Substitutions in a minibinder against a bacterial DUF3368 domain-containing protein

The binder covers a surface of helices and loops on a bacterial DUF3368 domain-containing protein, where a hydrophobic patch is bordered by basic side chains and exposed backbone.

Target sequence: MWRGVSTVDDHAVTDTGPPLHLAEIGQEGQLGLFARVLLSEQVKAELAWHCVFECIAGALGDRLVVESVSSQELAEQEAAFRGFRLHQADLSTAALAARRQPDVVLTDDLNLRKGLEAHGWLAVGSVGVLVRAFSAGRLTKQELGALLDRLFDDSSLYLSKGFRVHVRRLLDTLTE

The 77-residue starting binder: MSKLEKAAKIAEKVLKYFLSSGKGGILKVLVKIIEFSYVIFQDDDDDDDDDDDDDDDDDEIIIRSFVNLFKKLASLQ

A model of the two together, with the target as the first chain:
């Protein structure tokens, strides 16, 4: 029996990317892997602009928490992340992470990820959410493969062809 | 061999090592390897994919990164 993937009690702060990209393939419900998913009002506004906030909120229910971030908190994070060229919504995600001290920050943005890791946060992307769902028994290997294909083909997330081939080889290794 | 091909090969060997060890936790290892690989593949594919004839410094950075990943994974066992 597999154990040791402990995202069930984890609190996540997310930027726009993972909720958006998962919602684009009908998989926003996999964010329910986390006990809490926190996002800023800035991130909510972006998700609403993409017309996916309501389906995310419906899927997550009470797990979803939306919080405002003050201009002072944004300024502090702008200073802390100066070398990483972050946008305002990214800074709001960093600010919420500093305030809430989550177990993981969800992002598909490499610049935000690099900044978060430099400050000691664990960063997880859309692919990581799906693989974690597989590890937790929410998906079979075959379902994971199909959803990764959908993420590659049907979402707005850019994923390199090399990475796609690499992940498939890793999954094939698992069944040897 | 390109930088990405080297990284993929090392990642597969690391996964195979932990799979063959029989210690369990393989799905946690897989998660960590995939997230680590995502950064390498997506960052390198950002603007210049065809200049892969890197010097020894790039090879050393990749190897050091995987050694650090391996140490973290081994400590979880």
């Amino acid at each position: 029996m597999w154990r040791g993937v402990s995202t069930v009690d984890d609190h996540a702060v997310t930027d726009t990317g993972p909720p958006l990209h998962l919602a684009e393939i009908g998989q926003e419900g996999q964010l329910g892997l986390f006990a809490r998913v926190l996002l800023s009002e800035q991130v909510k506004a972006e998700l609403a602009w993409h017309c996916v906030f309501e389906c995310i909120a419906g899927a997550l229910g009470d797990r979803l928490v939306v919080e405002s971030v003050s201009s002072q908190e944004l300024a502090e994070q702008e200073a802390a992340f100066r070398g990483f060229r972050l946008h305002q919504a990214d800074l709001s995600t960093a600010a919420l992470a500093a305030r809430r001290q989550p177990d993981v920050v969800l992002t598909d943005d490499l610049n935000l990820r690099k900044g978060l890791e430099a400050h000691g946060w664990l960063a997880v992307g859309s692919v990581g959410v799906l693989v974690r769902a597989f590890s937790a028994g929410r998906l079979t290997k075959q379902e994971l493969g199909a959803l990764l294909d959908r993420l590659f083909d049907d979402s707005s997330l850019y994923l390199s062809k090399g990475f796609r081939v690499h992940v498939r080889r890793l999954l094939d290794t698992l069944t040897e | 061999m390109s930088k990405l091909e080297k990284a993929a090969k090392i990642a597969e060997k690391v996964l195979k090592y932990f799979l063959s060890s029989g210690k369990g936790g393989i799905l946690k290892v897989l998660v960590k390897i995939i997230e680590f690989s995502y950064v390498i593949f997506q960052d390198d594919d950002d603007d210049d994919d065809d200049d892969d004839d890197d010097d020894d410094d790039d090879d050393e950075i990749i190897i050091r990164s995987f050694v650090n990943l391996f140490k973290k994974l081994a400590s979880l066992q």

The binder initially lays its second helix across this surface, with its first helix alongside. Every structure and effect described here comes from computational prediction, not from measurement. Each trial adds substitutions to the parent, the best design so far, and is judged against it.

Problem: If we introduce A8P+S37A, should we expect the binder to improve?

Solution: No, expect a steep decline. In the first helix, P8 loses alanine's contact with target H166. In the second, A37 touches target F163 and H166 but lacks serine's hydrogen bond to the histidine. The binder shifts, and its first helix leaves target L170 and T173. Proline may distort that helix, though neither substitution is tested alone.

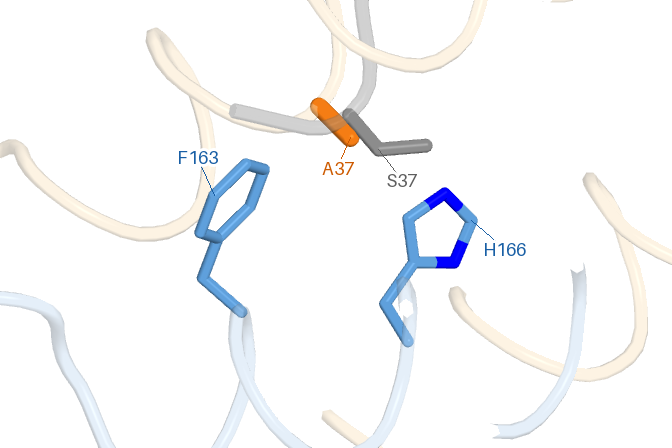
S37A beside target F163 and H166, with the old side chain gray, the new one orange and target residues blue. Each close-up shows one of several predicted models, with close polar atoms joined by dashes; the description keeps to bonds found in a majority of the models.

Problem: Suppose someone swaps in F41N. Would that be an upgrade for binding?

Solution: No, a large downgrade is predicted. The parent's F41, late in the second helix, rests against target G162, F163 and H166. With asparagine the binder cannot be placed reliably, suggesting that a small amide is a poor substitute for the broad ring.

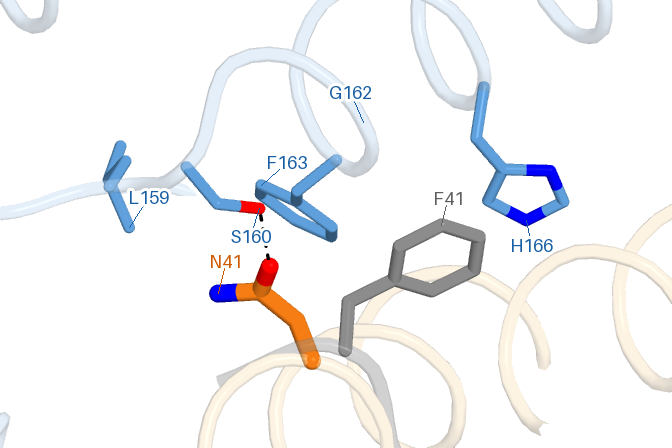
F41N with target L159, S160, G162, F163 and H166.

Problem: Does the G24A+I34F variant enhance binding to the target?

Solution: No, it sharply reduces predicted binding. Loop position 24 loses a faint contact with target W2. In the second helix, I34 meets target V131 and V167, whereas F34 meets V127, V131 and L170. Binder E35 also loses its backbone hydrogen bond to target R113. The ring may be too bulky here, but its effect is not isolated.

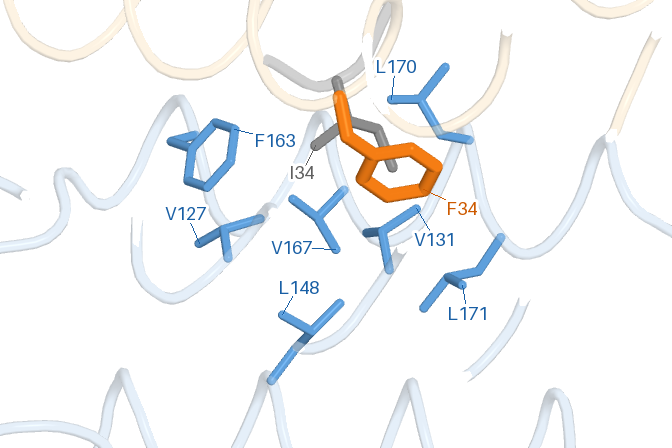
I34F among target V127, V131, V167 and L170.

Problem: If we introduce I34S, should we expect an improvement?

Solution: No, expect no meaningful change. Serine gives up isoleucine's hydrophobic packing and only grazes target V131 and F163. The binder shifts, losing first-helix contacts while its F41 gains a backbone hydrogen bond to target S160 and its E60 a salt bridge to target R169. These gains may offset the losses.

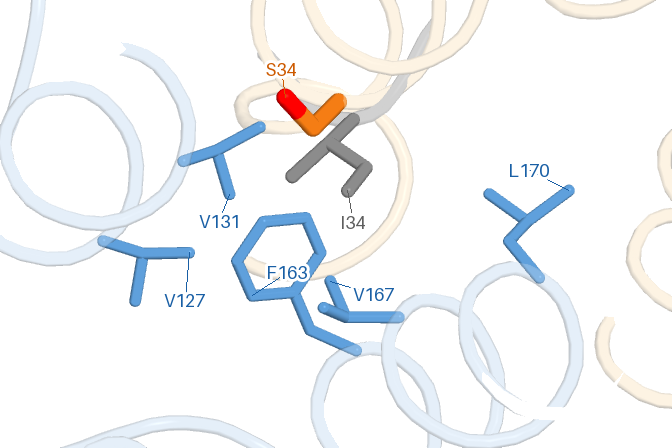
I34S near target V131, F163 and V167.

Problem: Suppose we swap in F41I+Q42R. Would that be an upgrade?

Solution: No, the prediction is a severe downgrade. I41 still reaches target F163 and H166 but misses G162. The parent's Q42 hydrogen bonds to the target loop at Y158 and S160, while R42 turns to the backbone of target D108 and to L110. Losing either the ring or the loop bonds could be responsible.

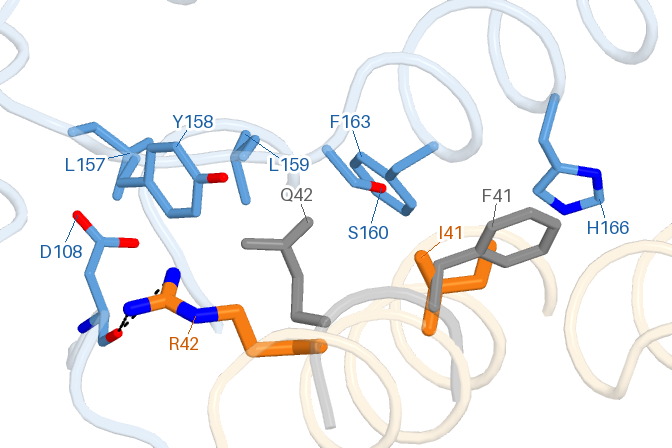
F41I+Q42R with target D108, Y158, S160, F163 and H166.

Problem: Does L27H+F41R enhance binding?

Solution: No, computed binding falls greatly, and no dependable placement emerges. In the parent, L27 lies against target F134 and S135 at one end of the second helix, and F41 covers target F163 at the other. Making both more polar plausibly loosens both ends.

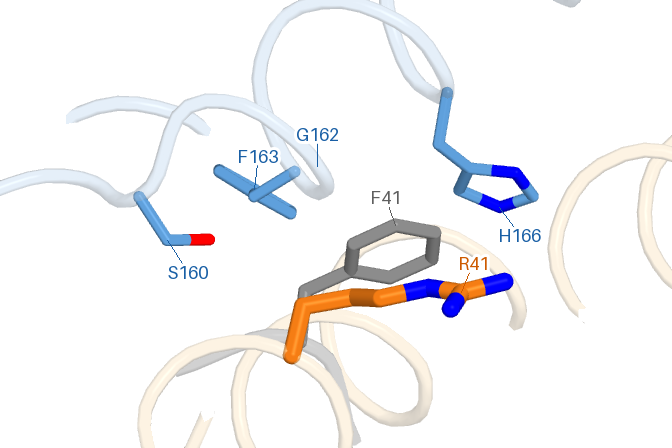
F41R beside target S160, G162, F163 and H166.

Problem: If we introduce K28R, should the binder improve?

Solution: No, expect much the same result. This second-helix position trades contact with target W2 for V5 and stays positively charged, which may be why little changes.

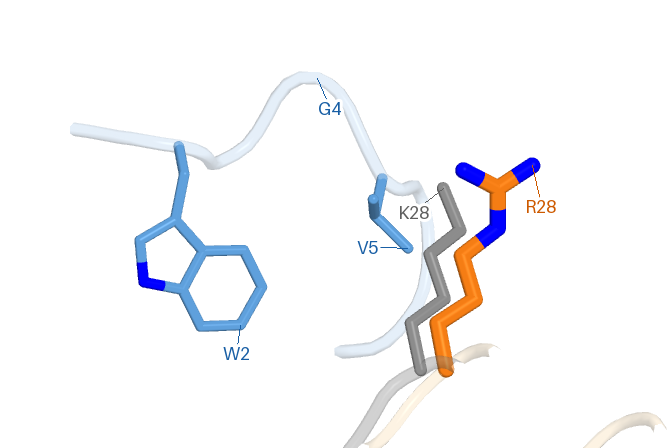
K28R near target W2, G4 and V5.

Problem: Suppose someone swaps in S37A+F41L. Is that an upgrade?

Solution: No, it is a large predicted downgrade. Leucine keeps phenylalanine's neighbors and adds a backbone hydrogen bond to target S160, but A37 merely touches target H166 where serine bonds to it. The missing serine bond, the missing ring or both may account for the drop.

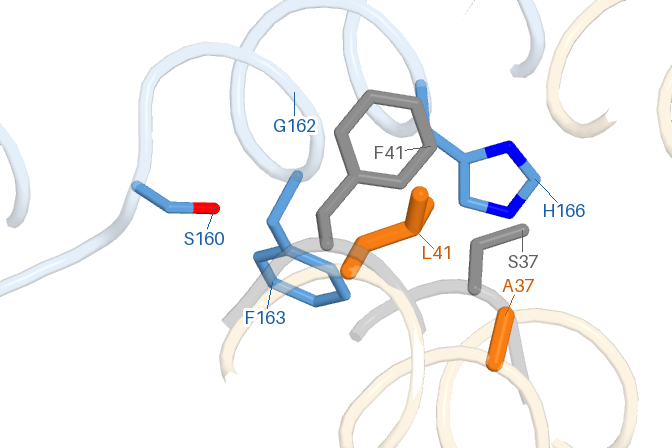
S37A+F41L with target S160, G162, F163 and H166.

Problem: Does I33W+D43S strengthen binding?

Solution: No, modelled binding is much weaker. W33, in the second helix, keeps contact with target L170 and adds a hydrogen bond to H166. In the following loop, S43 loses aspartate's salt bridge to target K114 and only brushes L110. First-helix contacts also disappear, so the losses seem to outweigh the gains.

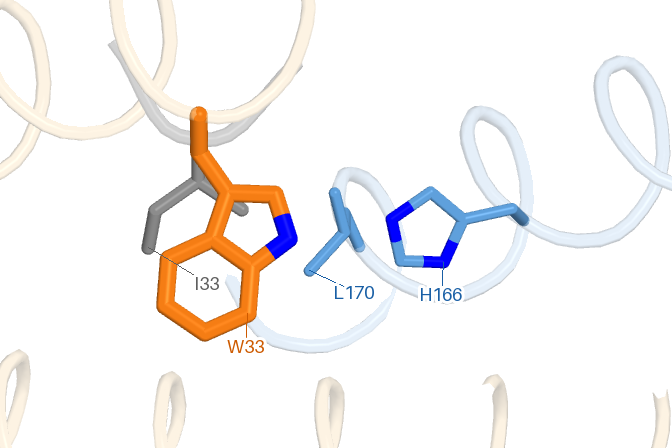
I33W beside target H166 and L170.

Problem: If we introduce L27M+E35D, should we expect a gain?

Solution: No, expect little difference. Methionine preserves leucine's contacts with target F134 and S135. Midway along the second helix, the shorter D35 loses target V124 and G128 and moves its salt bridge from R113 to R132. Having two target arginines nearby may let either acid find a partner.

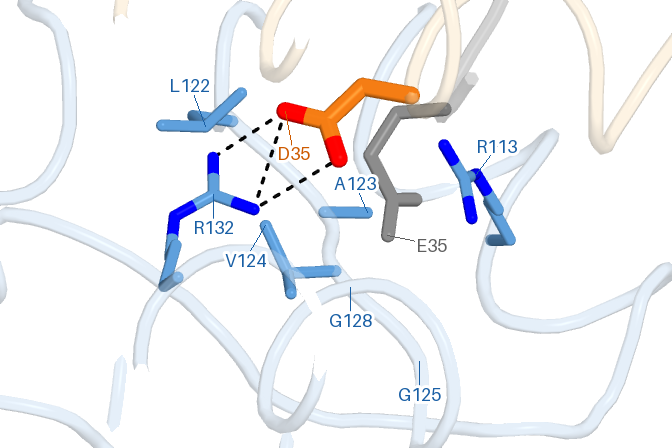
E35D among target R113, V124, G128 and R132.

Problem: Suppose we swap in E12R. Would binding benefit?

Solution: No, the prediction is more of a wash. In the first helix, E12 scarcely reaches target R169 and L170. Arginine lies against R169, but bringing like charges together may cancel the value of that contact.

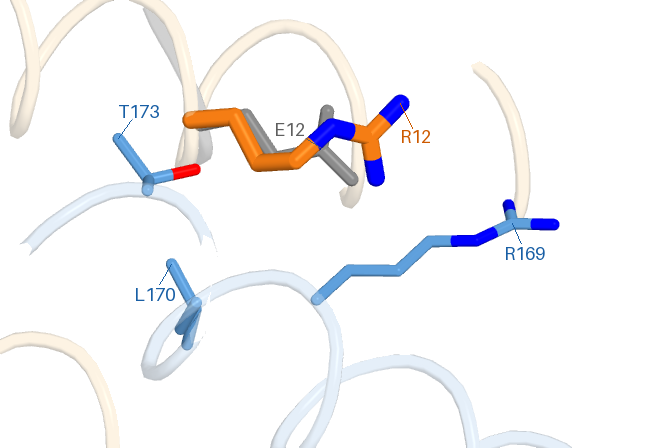
E12R near target R169, L170 and T173.

Problem: Does the V31E variant enhance binding?

Solution: Yes, it enhances predicted binding. In the second helix, valine offers target V131 and R132 only nonpolar contact. Glutamate forms a salt bridge with R132 and a hydrogen bond to target S135, probably a better match for this polar rim. The binder shifts, shedding first-helix contacts while its second helix gains others with target K114, F163 and L170. V31E is carried forward in the new parent.

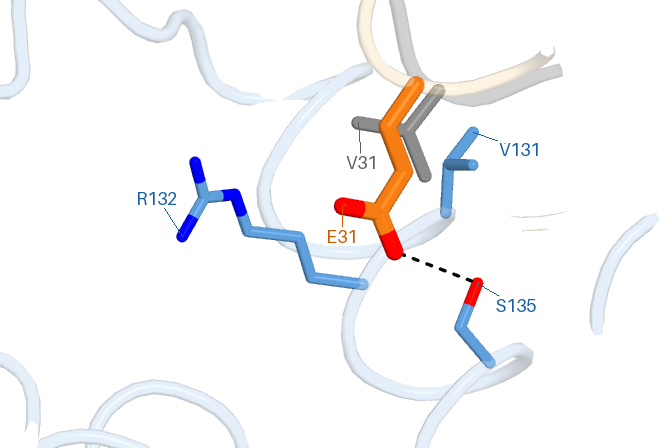
V31E with target V131, R132 and S135.

Problem: If we introduce F41E, should we expect the binder to improve?

Solution: No, expect a large decline. The ring's contacts with target G162, F163 and H166 give way to an uncertain placement of the binder. A charged carboxylate is probably costly to bury here.

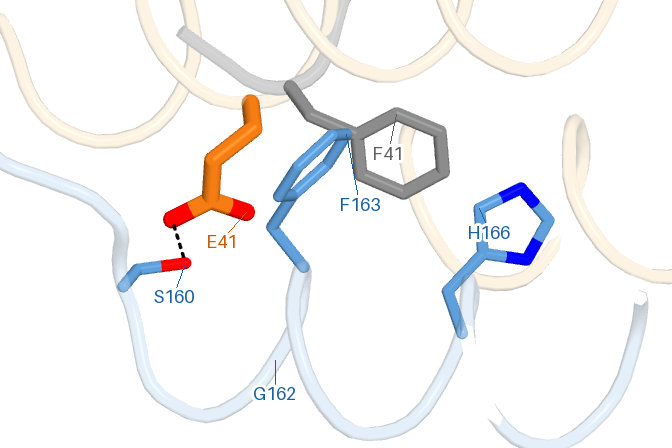
F41E beside target S160, G162, F163 and H166.

Problem: Suppose someone swaps in V39Q+V67W. Would that be an upgrade?

Solution: No, it is predicted to come out about even. Q39, in the second helix, hydrogen bonds to the backbone of target L110 but loses valine's contact with R113. W67, in the third, stays against target R169 and adds a hydrogen bond to T173. Binder E60 loses its salt bridge to R169, perhaps offsetting the new bonds.

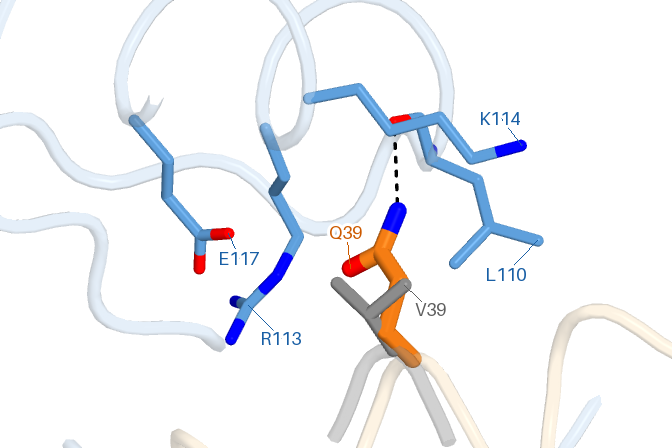
V39Q among target L110, R113, K114 and E117.

Problem: Does K28P+A74Q enhance binding?

Solution: Yes, computed binding improves. Neither position has a steady target contact in the parent, and P28 still has none. Q74, late in the third helix, reaches target T173, L174 and T175, hydrogen bonding to both threonines. Binder L30 and I34 meanwhile lose touch with target V131. The amide's hold on the target's tail is a plausible cause, though proline could contribute. Both substitutions join the parent.

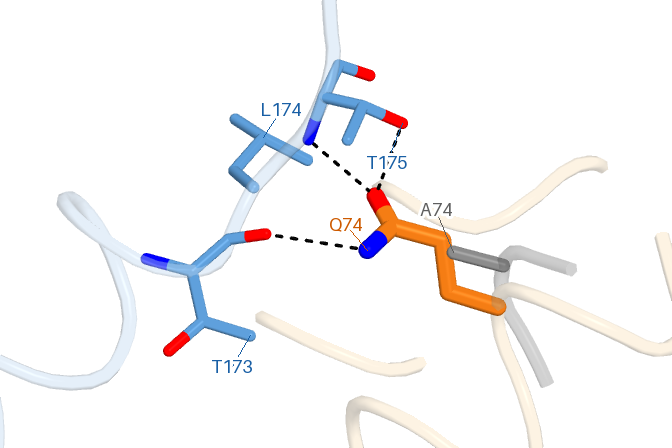
A74Q with target T173, L174 and T175.

Problem: If we introduce S21N, should we expect an improvement?

Solution: No, expect no real change. This first-helix serine has no stable target contact, and asparagine only skims target W2, apparently too lightly to matter.

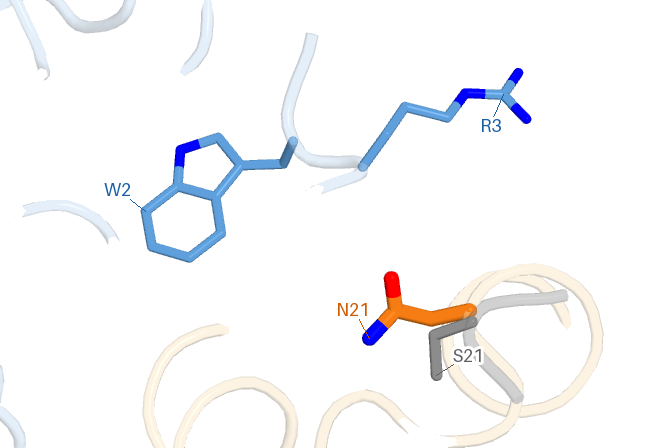
S21N near target W2 and R3.

Problem: Suppose we swap in L30E+E35K. Is that an upgrade?

Solution: No, a major downgrade is predicted, with no reliable placement. The parent's L30 touches target L170, while its E35 pairs with target R113 and bonds to the backbone of G125 and G128. Charging a hydrophobic contact and facing arginine with lysine could each do harm.

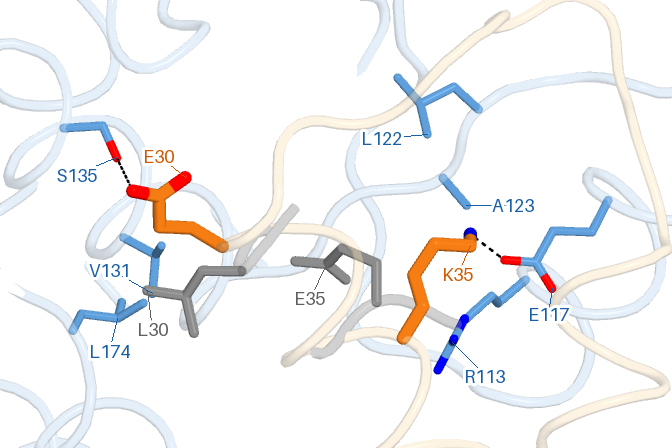
L30E+E35K with target R113, E117, V131 and L174.

Problem: Does F36L enhance binding?

Solution: No, predicted binding is essentially unaltered. Although in the second helix, F36 makes no lasting target contact, and leucine just grazes target E117, so the ring seems dispensable.

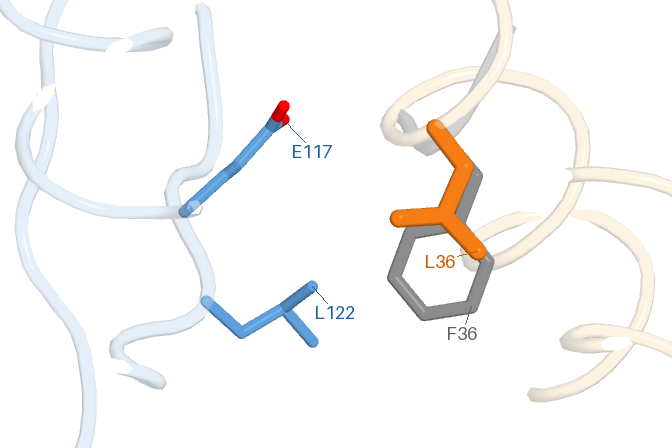
F36L near target E117 and L122.

The best design overall carries K28P+V31E+A74Q. It is predicted to bind far better than the start, with a confidently modelled interface formed mainly by its second and third helices.

Final sequence: MSKLEKAAKIAEKVLKYFLSSGKGGILPVLEKIIEFSYVIFQDDDDDDDDDDDDDDDDDEIIIRSFVNLFKKLQSLQ

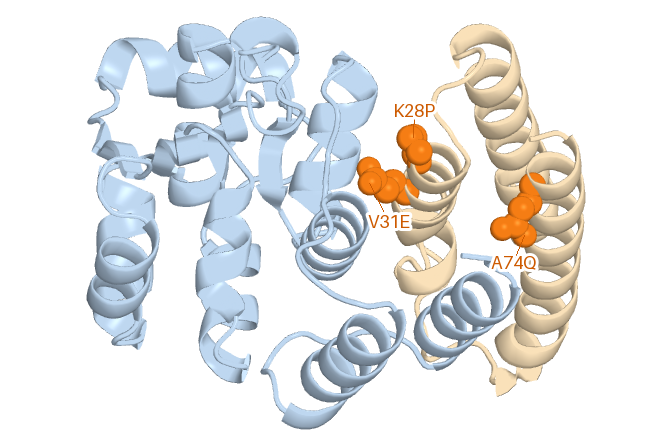
The final complex, with the target pale blue, the binder pale orange and side chains that differ from the start as orange spheres.

The predictions favor a helix that presents phenylalanine at 41 to target G162, F163 and H166, supported by hydrophobic side chains at binder positions 27, 30 and 33. Methionine appears acceptable at 27, and serine is tolerated at 34. The best design also keeps hydrogen bonds from its S37 to target H166, its Y38 to target D108, and its Q42 to target Y158 and S160.

Around that core, they favor acids at binder positions 31, 35 and 43, facing target R132, R113 and K114. In the third helix, E60 pairs with target R169, nonpolar residues at 63, 66, 67 and 70 extend the interface, and glutamine at 74, tested only with P28, bonds to the target's tail.

They argue most directly against asparagine or glutamate at 41, and every variant lacking F41 fares much worse. Proline at 8, bulky rings at 33 or 34, an acid at 30, a base at 35, and loss of the polar bonds at 37, 42 or 43 also look risky, though that evidence comes only from paired substitutions.